The target is a DUF4180 domain-containing protein from Labedella.

Target sequence: MESITYGENTVLLVDELGGALSTPDDATTLLEAAFSEHATVVAVPVGRFDPLFFDLSTGFAGEFLQKFVTYRIAIAIVGDISETIAGSAALSAFVVESNRGAHVWFVPDVSAIESLVGRLDPR

Starting minibinder sequence: QKKLTKKEAIEIEKNFRKTMKKYLKKYRKYLKENGIEDPDSEVEKIRFFFMMQFFRFLDKLLKSQ

A model of the two together, with the target as the first chain:
Amino acid sequence: MESITYGENTVLLVDELGGALSTPDDATTLLEAAFSEHATVVAVPVGRFDPLFFDLSTGFAGEFLQKFVTYRIAIAIVGDISETIAGSAALSAFVVESNRGAHVWFVPDVSAIESLVGRLDPR
Amino acid sequence: QKKLTKKEAIEIEKNFRKTMKKYLKKYRKYLKENGIEDPDSEVEKIRFFFMMQFFRFLDKLLKSQ
């Protein structure tokens, strides 16, 4: 995994290729990597997620994402989700609400993260 | 049986946002008054938990129609 630094914020870049992220334990693995690299943000390509991540009724997104909030490491989900959110009003509203905060972001590309790291608390 | 209209879903979400904002403002004040070291982190954990429960519920409700 590679990283990018914006001032005092290190963004861990998860590879586009790899096993599907499908359990809360996968979030723990990413958080362990983030701590090892002293990252404040983990950027995950949208294609790395099991498709059930975007079915909010399963509870998977909630359990997965809550770990990042708990450990105070932001997660950026990177890629085009326009077709996915067009099919779900609940998901679309969740994305909008998440993007208003400082912990879970849905962005079109990695470069969008630079403007968001200013929301993170100083460590 | 009865379907939730788009207007009703928007109103439910609006009321949720309004209520949560007021509650979290009071909760943050409570945490500060009780000497909690990082009140913003505690508030964000609770905010995110309730947000996820709300959107999970909304998604289930809309799918049941």
């Amino acid at each position: 995994m590679e990283s990018i630094t914006y001032g005092e914020n290190t963004v861990l870049l998860v590879d586009e290729l790899g096993g599907a992220l499908s359990t809360p334990d996968d979030a723990t693995t990413l958080l362990e990597a983030a701590f090892s690299e002293h990252a404040t943000v983990v950027a995950v390509p949208v294609g790395r997620f099991d498709p059930l991540f975007f079915d909010l009724s399963t509870g998977f997104a909630g359990e997965f994402l809550q770990k990042f909030v708990t450990y105070r490491i932001a997660i950026a989900i990177v890629g085009d989700i326009s077709e996915t959110i067009a099919g779900s009003a609940a998901l679309s509203a969740f994305v909008v609400e998440s993007n208003r905060g400082a912990h879970v972001w849905f962005v079109p590309d990695v470069s969008a993260i630079e403007s968001l790291v200013g929301r993170l608390d100083p460590r | 049986q009865k379907k939730l209209t788009k207007k009703e879903a928007i109103e439910i979400e609006k009321n949720f946002r309004k209520t949560m904002k007021k509650y979290l403002k009071k909760y943050r004040k409570y945490l500060k008054e009780n000497g909690i070291e990082d009140p913003d982190s505690e508030v964000e954990k609770i905010r995110f938990f309730f947000m996820m429960q709300f959107f999970r519920f909304l998604d289930k409700l809309l799918k049941s129609q």

All structures and binding changes described here are a computational model's predictions, not experimental observations.

Round 1 tries M51→T in the binder's second helix, where methionine rests against the target's F94 and E97. Relative to the starting design, our first incumbent, the mutation leaves the predicted association about the same, so it is not kept. Threonine makes no steady contact, and the salt bridge from binder R47 to target E97 also goes. Both interactions appear dispensable.

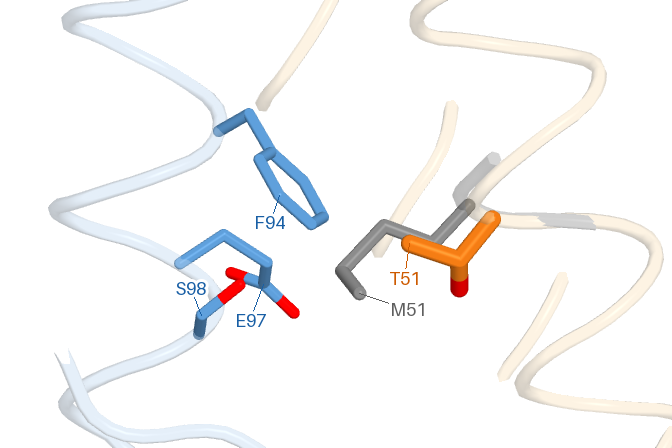
M51→T beside target F94, E97 and S98, with the old side chain gray, the new one orange and target residues blue. Throughout, dashed lines are the polar contacts of just the one model drawn; the text follows the consensus of the predictions, so the two can differ.

Round 2 combines M51→H/L58→M/K60→N, replacing second-helix residues that touch target F94 and E97, A90, and S57, respectively. The predicted outcome against the incumbent is a large loss. Each new side chain only grazes the target. Loosening several contacts at once may be the cause, but no single mutation can be blamed.

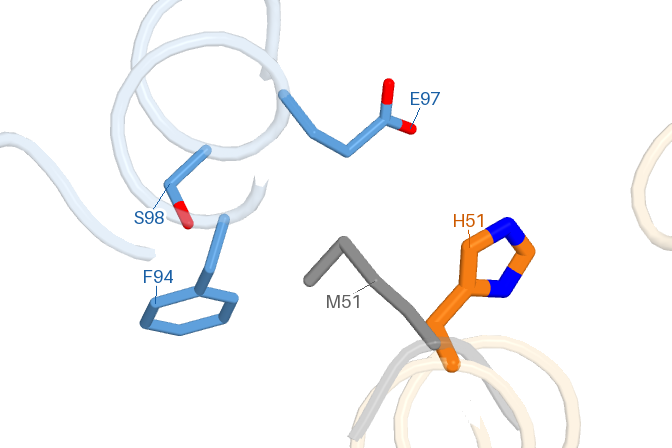
M51→H with target F94, E97 and S98.

Round 3 tests M51→A/L58→Y/L62→I. Alongside the M51 and L58 contacts just described, L62 brushes target A89 and A90. Here the combination lowers predicted binding. Alanine loses contact, tyrosine still meets A90, isoleucine remains peripheral, and binder R17 gains a hydrogen bond to the backbone of target A93. Since M51's contacts were expendable in round 1, the contacts alone do not explain the drop.

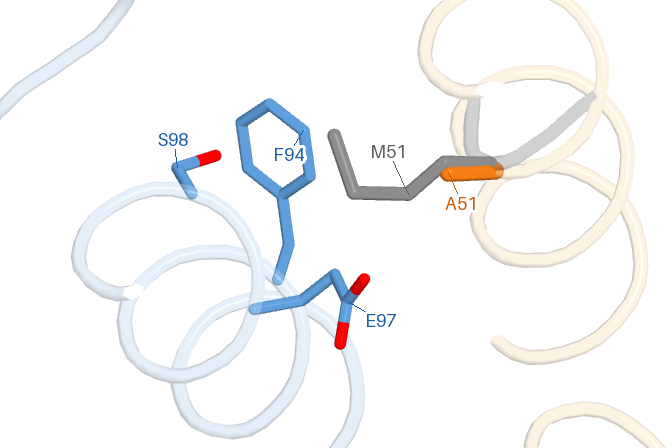
M51→A with target F94, E97 and S98.

Round 4 makes F55→N, removing a second-helix ring that lies across target A93, F94 and E97. Compared with the incumbent, this greatly weakens the predicted association. Asparagine reaches only F94, and the binder shifts on the target. A small polar amide probably cannot replace the broad nonpolar surface that seats the helix here.

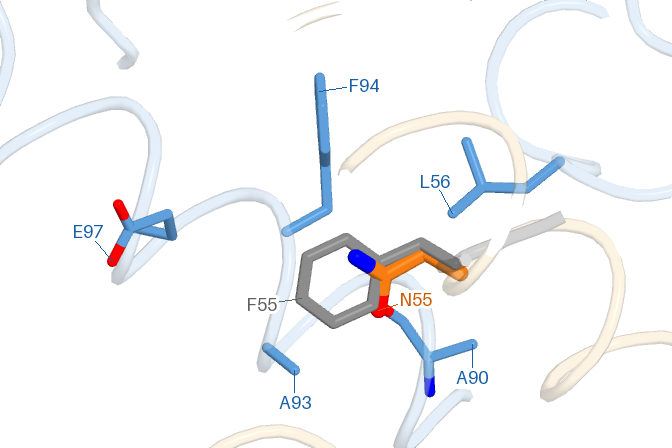
F55→N with target L56, A90, A93, F94 and E97.

Round 5 turns to the binder's first helix with E13→L, where glutamate only skims target A93. The computed outcome is a gain, and this design becomes the incumbent. Leucine has no steady target contact, and the bridge from binder R47 to target E97 is lost, so the contacts offer no explanation. Leucine may favor the helix, or it may help to remove a negative charge near the target's acidic E97.

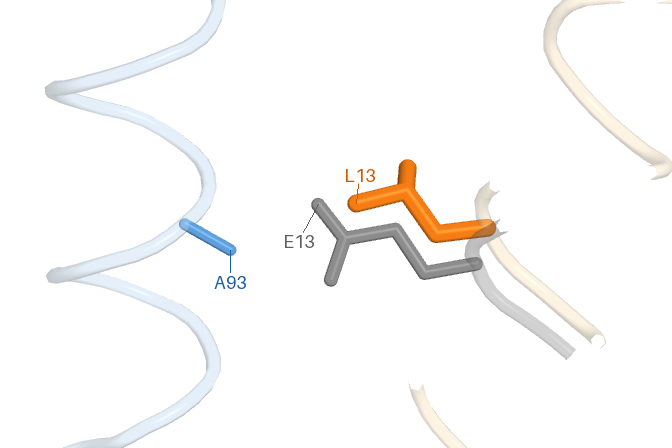
E13→L near target A93.

Round 6 tries D59→M in the second helix. The aspartate touches target L56, S57 and A90 and hydrogen-bonds to the S57 backbone, but sits near the like charge of target D55. Here the mutation holds predicted binding steady and is not adopted. Methionine lies against target D55, L56, S57, A90 and L91, while binder R56 gains contact with target L56. Added packing and relief from repulsion plausibly offset the lost hydrogen bond.

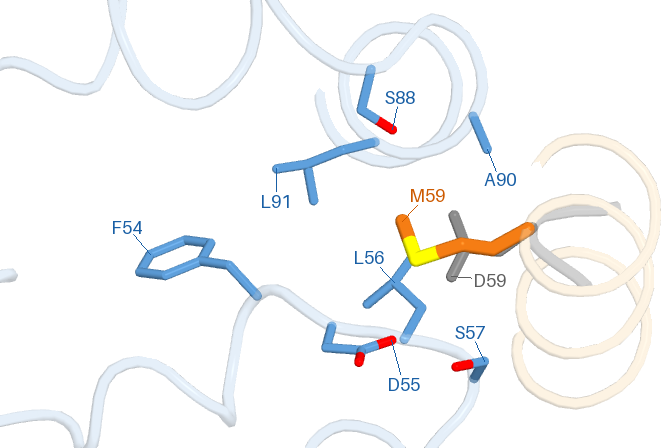
D59→M with target F54, D55, L56, S57, S88, A90 and L91.

Round 7 replaces the same aspartate, with its hydrogen bond to target S57, by D59→L. Relative to the incumbent, the modelled association is much weaker. Leucine touches only target L56 and A90. Like methionine, it removes both charge and hydrogen bond, but its shorter, branched side chain seems unable to compensate with wider packing. Hydrophobic residues are not interchangeable.

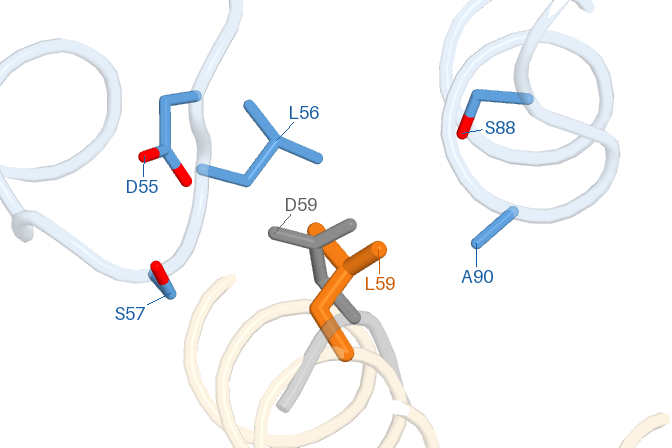
D59→L with target D55, L56, S57, S88 and A90.

Round 8 makes L62→E near the end of the second helix, where leucine has only glancing contact with target A89 and A90. The predicted result is a gain, giving a new incumbent that also carries L13. Glutamate nestles against target S88 and A89, hydrogen-bonding to S88 and the backbone of A89 and A90. Backbone NH groups are exposed at the start of a helix, so this target site likely suits a carboxylate. Binder L4 and A9 also settle against target A89, and binder K6 against S92, while binder D59 leaves A90.

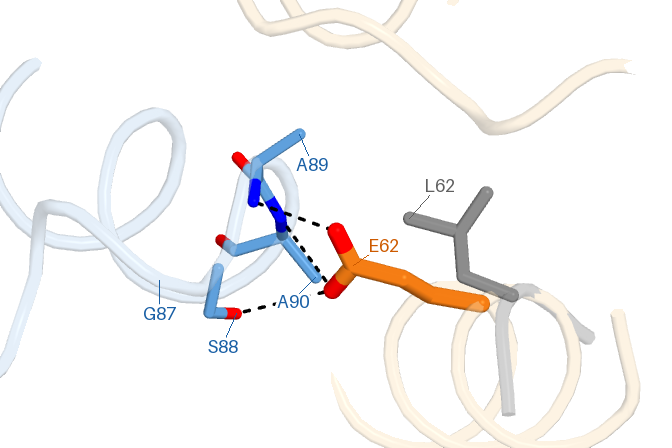
L62→E with target G87, S88, A89 and A90.

Round 9 combines K6→F/I10→L/S41→H. In the first helix, K6 touches target S92 and I10 grazes A93, while in the second, S41 hydrogen-bonds to target R72. Together the mutations raise predicted binding, and all three join the incumbent. Phenylalanine covers target S92, A93 and V96, and leucine sits firmly on A93. Histidine contacts T70 and R72 and hydrogen-bonds to the T70 backbone. Better coverage of a largely nonpolar helix face may contribute, but the credit belongs to the set.

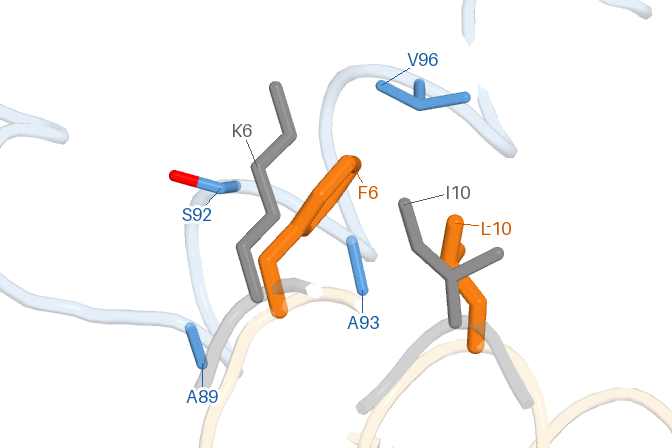
K6→F/I10→L with target A89, S92, A93 and V96.

Round 10 tests K63→V near the binder's C-terminus, where lysine forms a salt bridge with target D55 and a hydrogen bond with S57. Against the incumbent, this weakens the predicted association. Valine makes no lasting contact, probably because it lacks both the reach and the positive charge that this acidic loop accommodates.

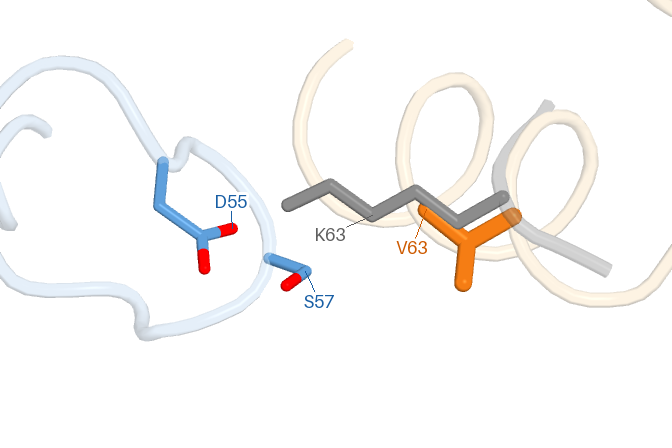
K63→V with target D55 and S57.

Round 11 tries F49→A at a second-helix position that hydrogen-bonds to target Q66 through its own backbone. The predicted outcome is a wash, and the incumbent stays. Alanine preserves the bond, and binder E44 gains packing against target H103. The ring appears unnecessary, since a main-chain interaction can survive a change of side chain.

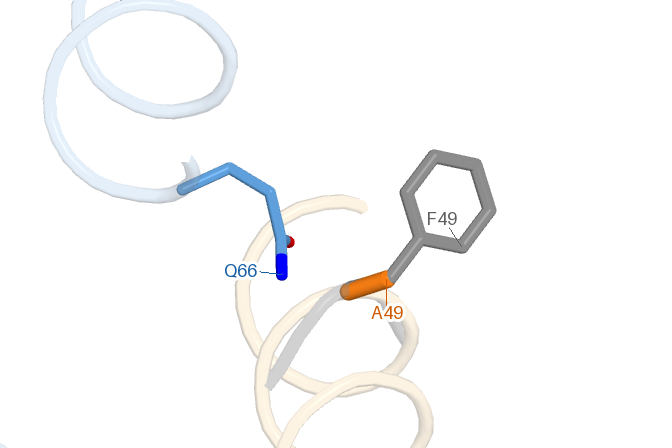
F49→A with target Q66.

Round 12 moves next door with F48→H, where phenylalanine lies against target L65, Q66, V69 and V104. Here computed binding stays level, so the mutation is set aside. Histidine loses V104 but keeps the others and hydrogen-bonds to Q66. Binder H41 also gains a hydrogen bond to target R72, and binder E44 leans on H103. The smaller ring seems to trade nonpolar contact evenly for polar contact.

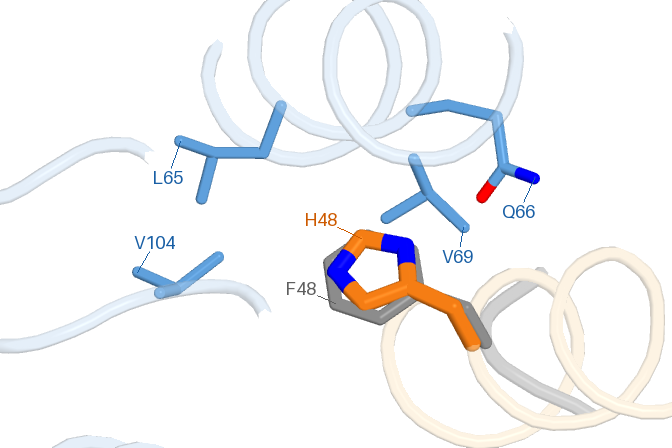
F48→H with target L65, Q66, V69 and V104.

Round 13 combines K7→E/E44→A/F49→A. K7, in the first helix, has no steady target contact, E44, in the second, hydrogen-bonds to target H103, and F49 makes its backbone bond to Q66. The predicted association matches that of the incumbent, which stays. E7 remains uninvolved, A44 just brushes target V69 and H103, and A49 keeps the backbone bond. Binder R47 regains its bridge to target E97, while binder R56 leaves G59. The bond to H103 looks expendable, although compensation is possible.

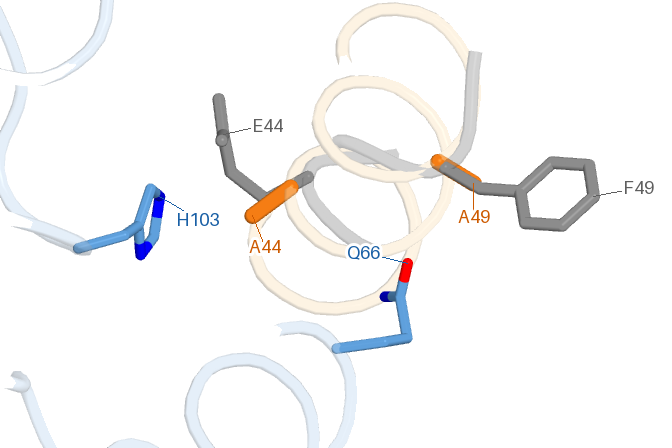
E44→A/F49→A with target Q66 and H103.

Round 14 tests F55→M/L58→V/K63→I. F55 covers target A93, F94 and E97, L58 touches A90, and K63 engages D55 and S57. With the incumbent as reference, the predicted outcome is a loss. Methionine keeps F94 but otherwise turns to target L56 and A90, valine retains A90, and isoleucine loses contact. Smaller contacts come and go elsewhere. Rounds 4 and 10 make the missing ring and salt bridge plausible causes, but their shares cannot be separated.

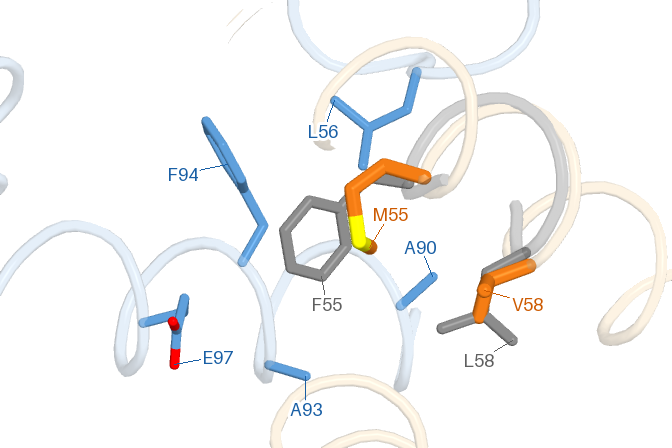
F55→M/L58→V with target L56, A90, A93, F94 and E97.

Round 15 makes R56→I in the second helix, where arginine lies along target S57 and G59 and hydrogen-bonds to the S57 backbone. Here predicted binding holds steady, and arginine is retained. Isoleucine only skims target L56, S57 and G59. Binder D59 also loses packing on S57, and binder E62 its bond to the A90 backbone. The contacts do not explain why these losses are tolerated.

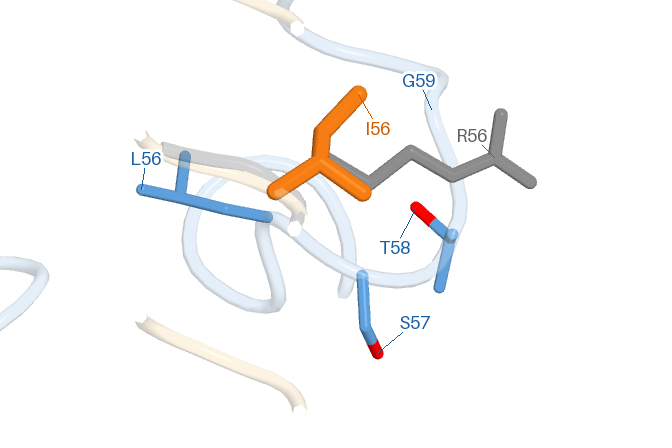
R56→I with target L56, S57, T58 and G59.

Round 16 combines K21→E/E44→A/F48→H. K21, in the first helix, has no stable target contact, E44 bonds to target H103, and F48 sits among L65, Q66, V69 and V104. The predicted association is essentially unchanged, and the incumbent stands. E21 stays clear of the target, A44 grazes V69 and H103, and H48 again exchanges V104 for a hydrogen bond to Q66. This fits the tolerance seen in rounds 12 and 13.

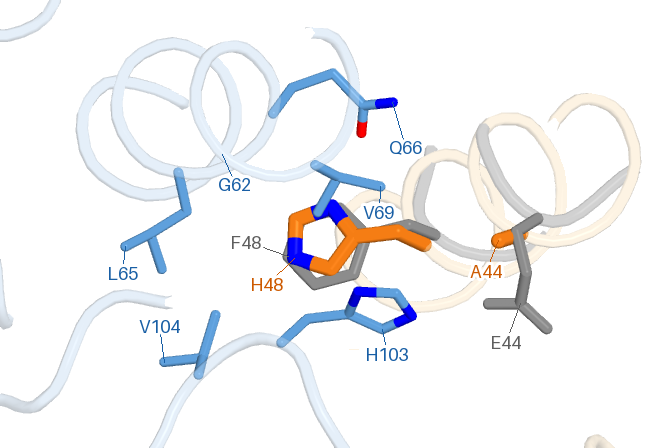
E44→A/F48→H with target G62, L65, Q66, V69, H103 and V104.

The best design is the incumbent from round 9, carrying K6→F/I10→L/E13→L/S41→H/L62→E. It is predicted to bind far better than the start, with a confidently modelled interface in which binder L13 now rests against target E97.

Final sequence: QKKLTFKEALEILKNFRKTMKKYLKKYRKYLKENGIEDPDHEVEKIRFFFMMQFFRFLDKLEKSQ

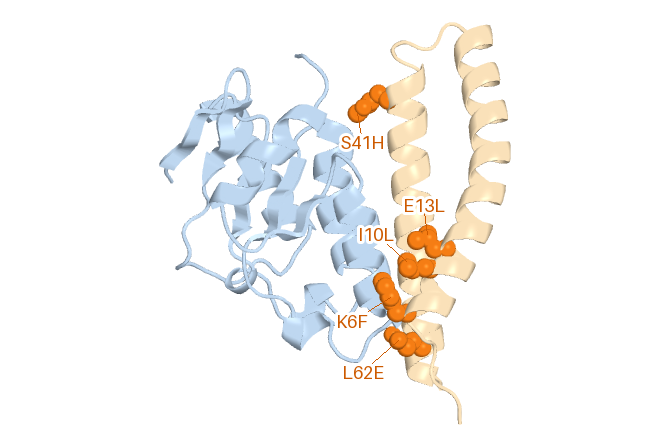
The final complex, with the target pale blue, the binder pale orange and side chains that differ from the start as orange spheres.

For this target, the predictions favor a large nonpolar ring at binder position 55, over target A93, F94 and E97, and glutamate at 62 to meet target S88 and the A89 and A90 backbone. They favor a long, positive side chain at 63 for target D55, and leucine over glutamate at 13. F6 and L10 on the target's S92 to V96 helix face are favored as a set with H41 beside target T70 and R72. Binder M52 and the salt bridges from binder R17 and D38 to target E97 and R72 are present in both the starting and final designs, but their importance is untested.

Binder position 48 accepts phenylalanine or histidine, 59 accepts aspartate or methionine, and 44, 49, 51 and 56 each tolerate some substitution. The predictions argue against a small polar residue at 55, leucine at 59 and short nonpolar residues at 63. They also urge caution with combined changes involving 58, all of which lower computed binding.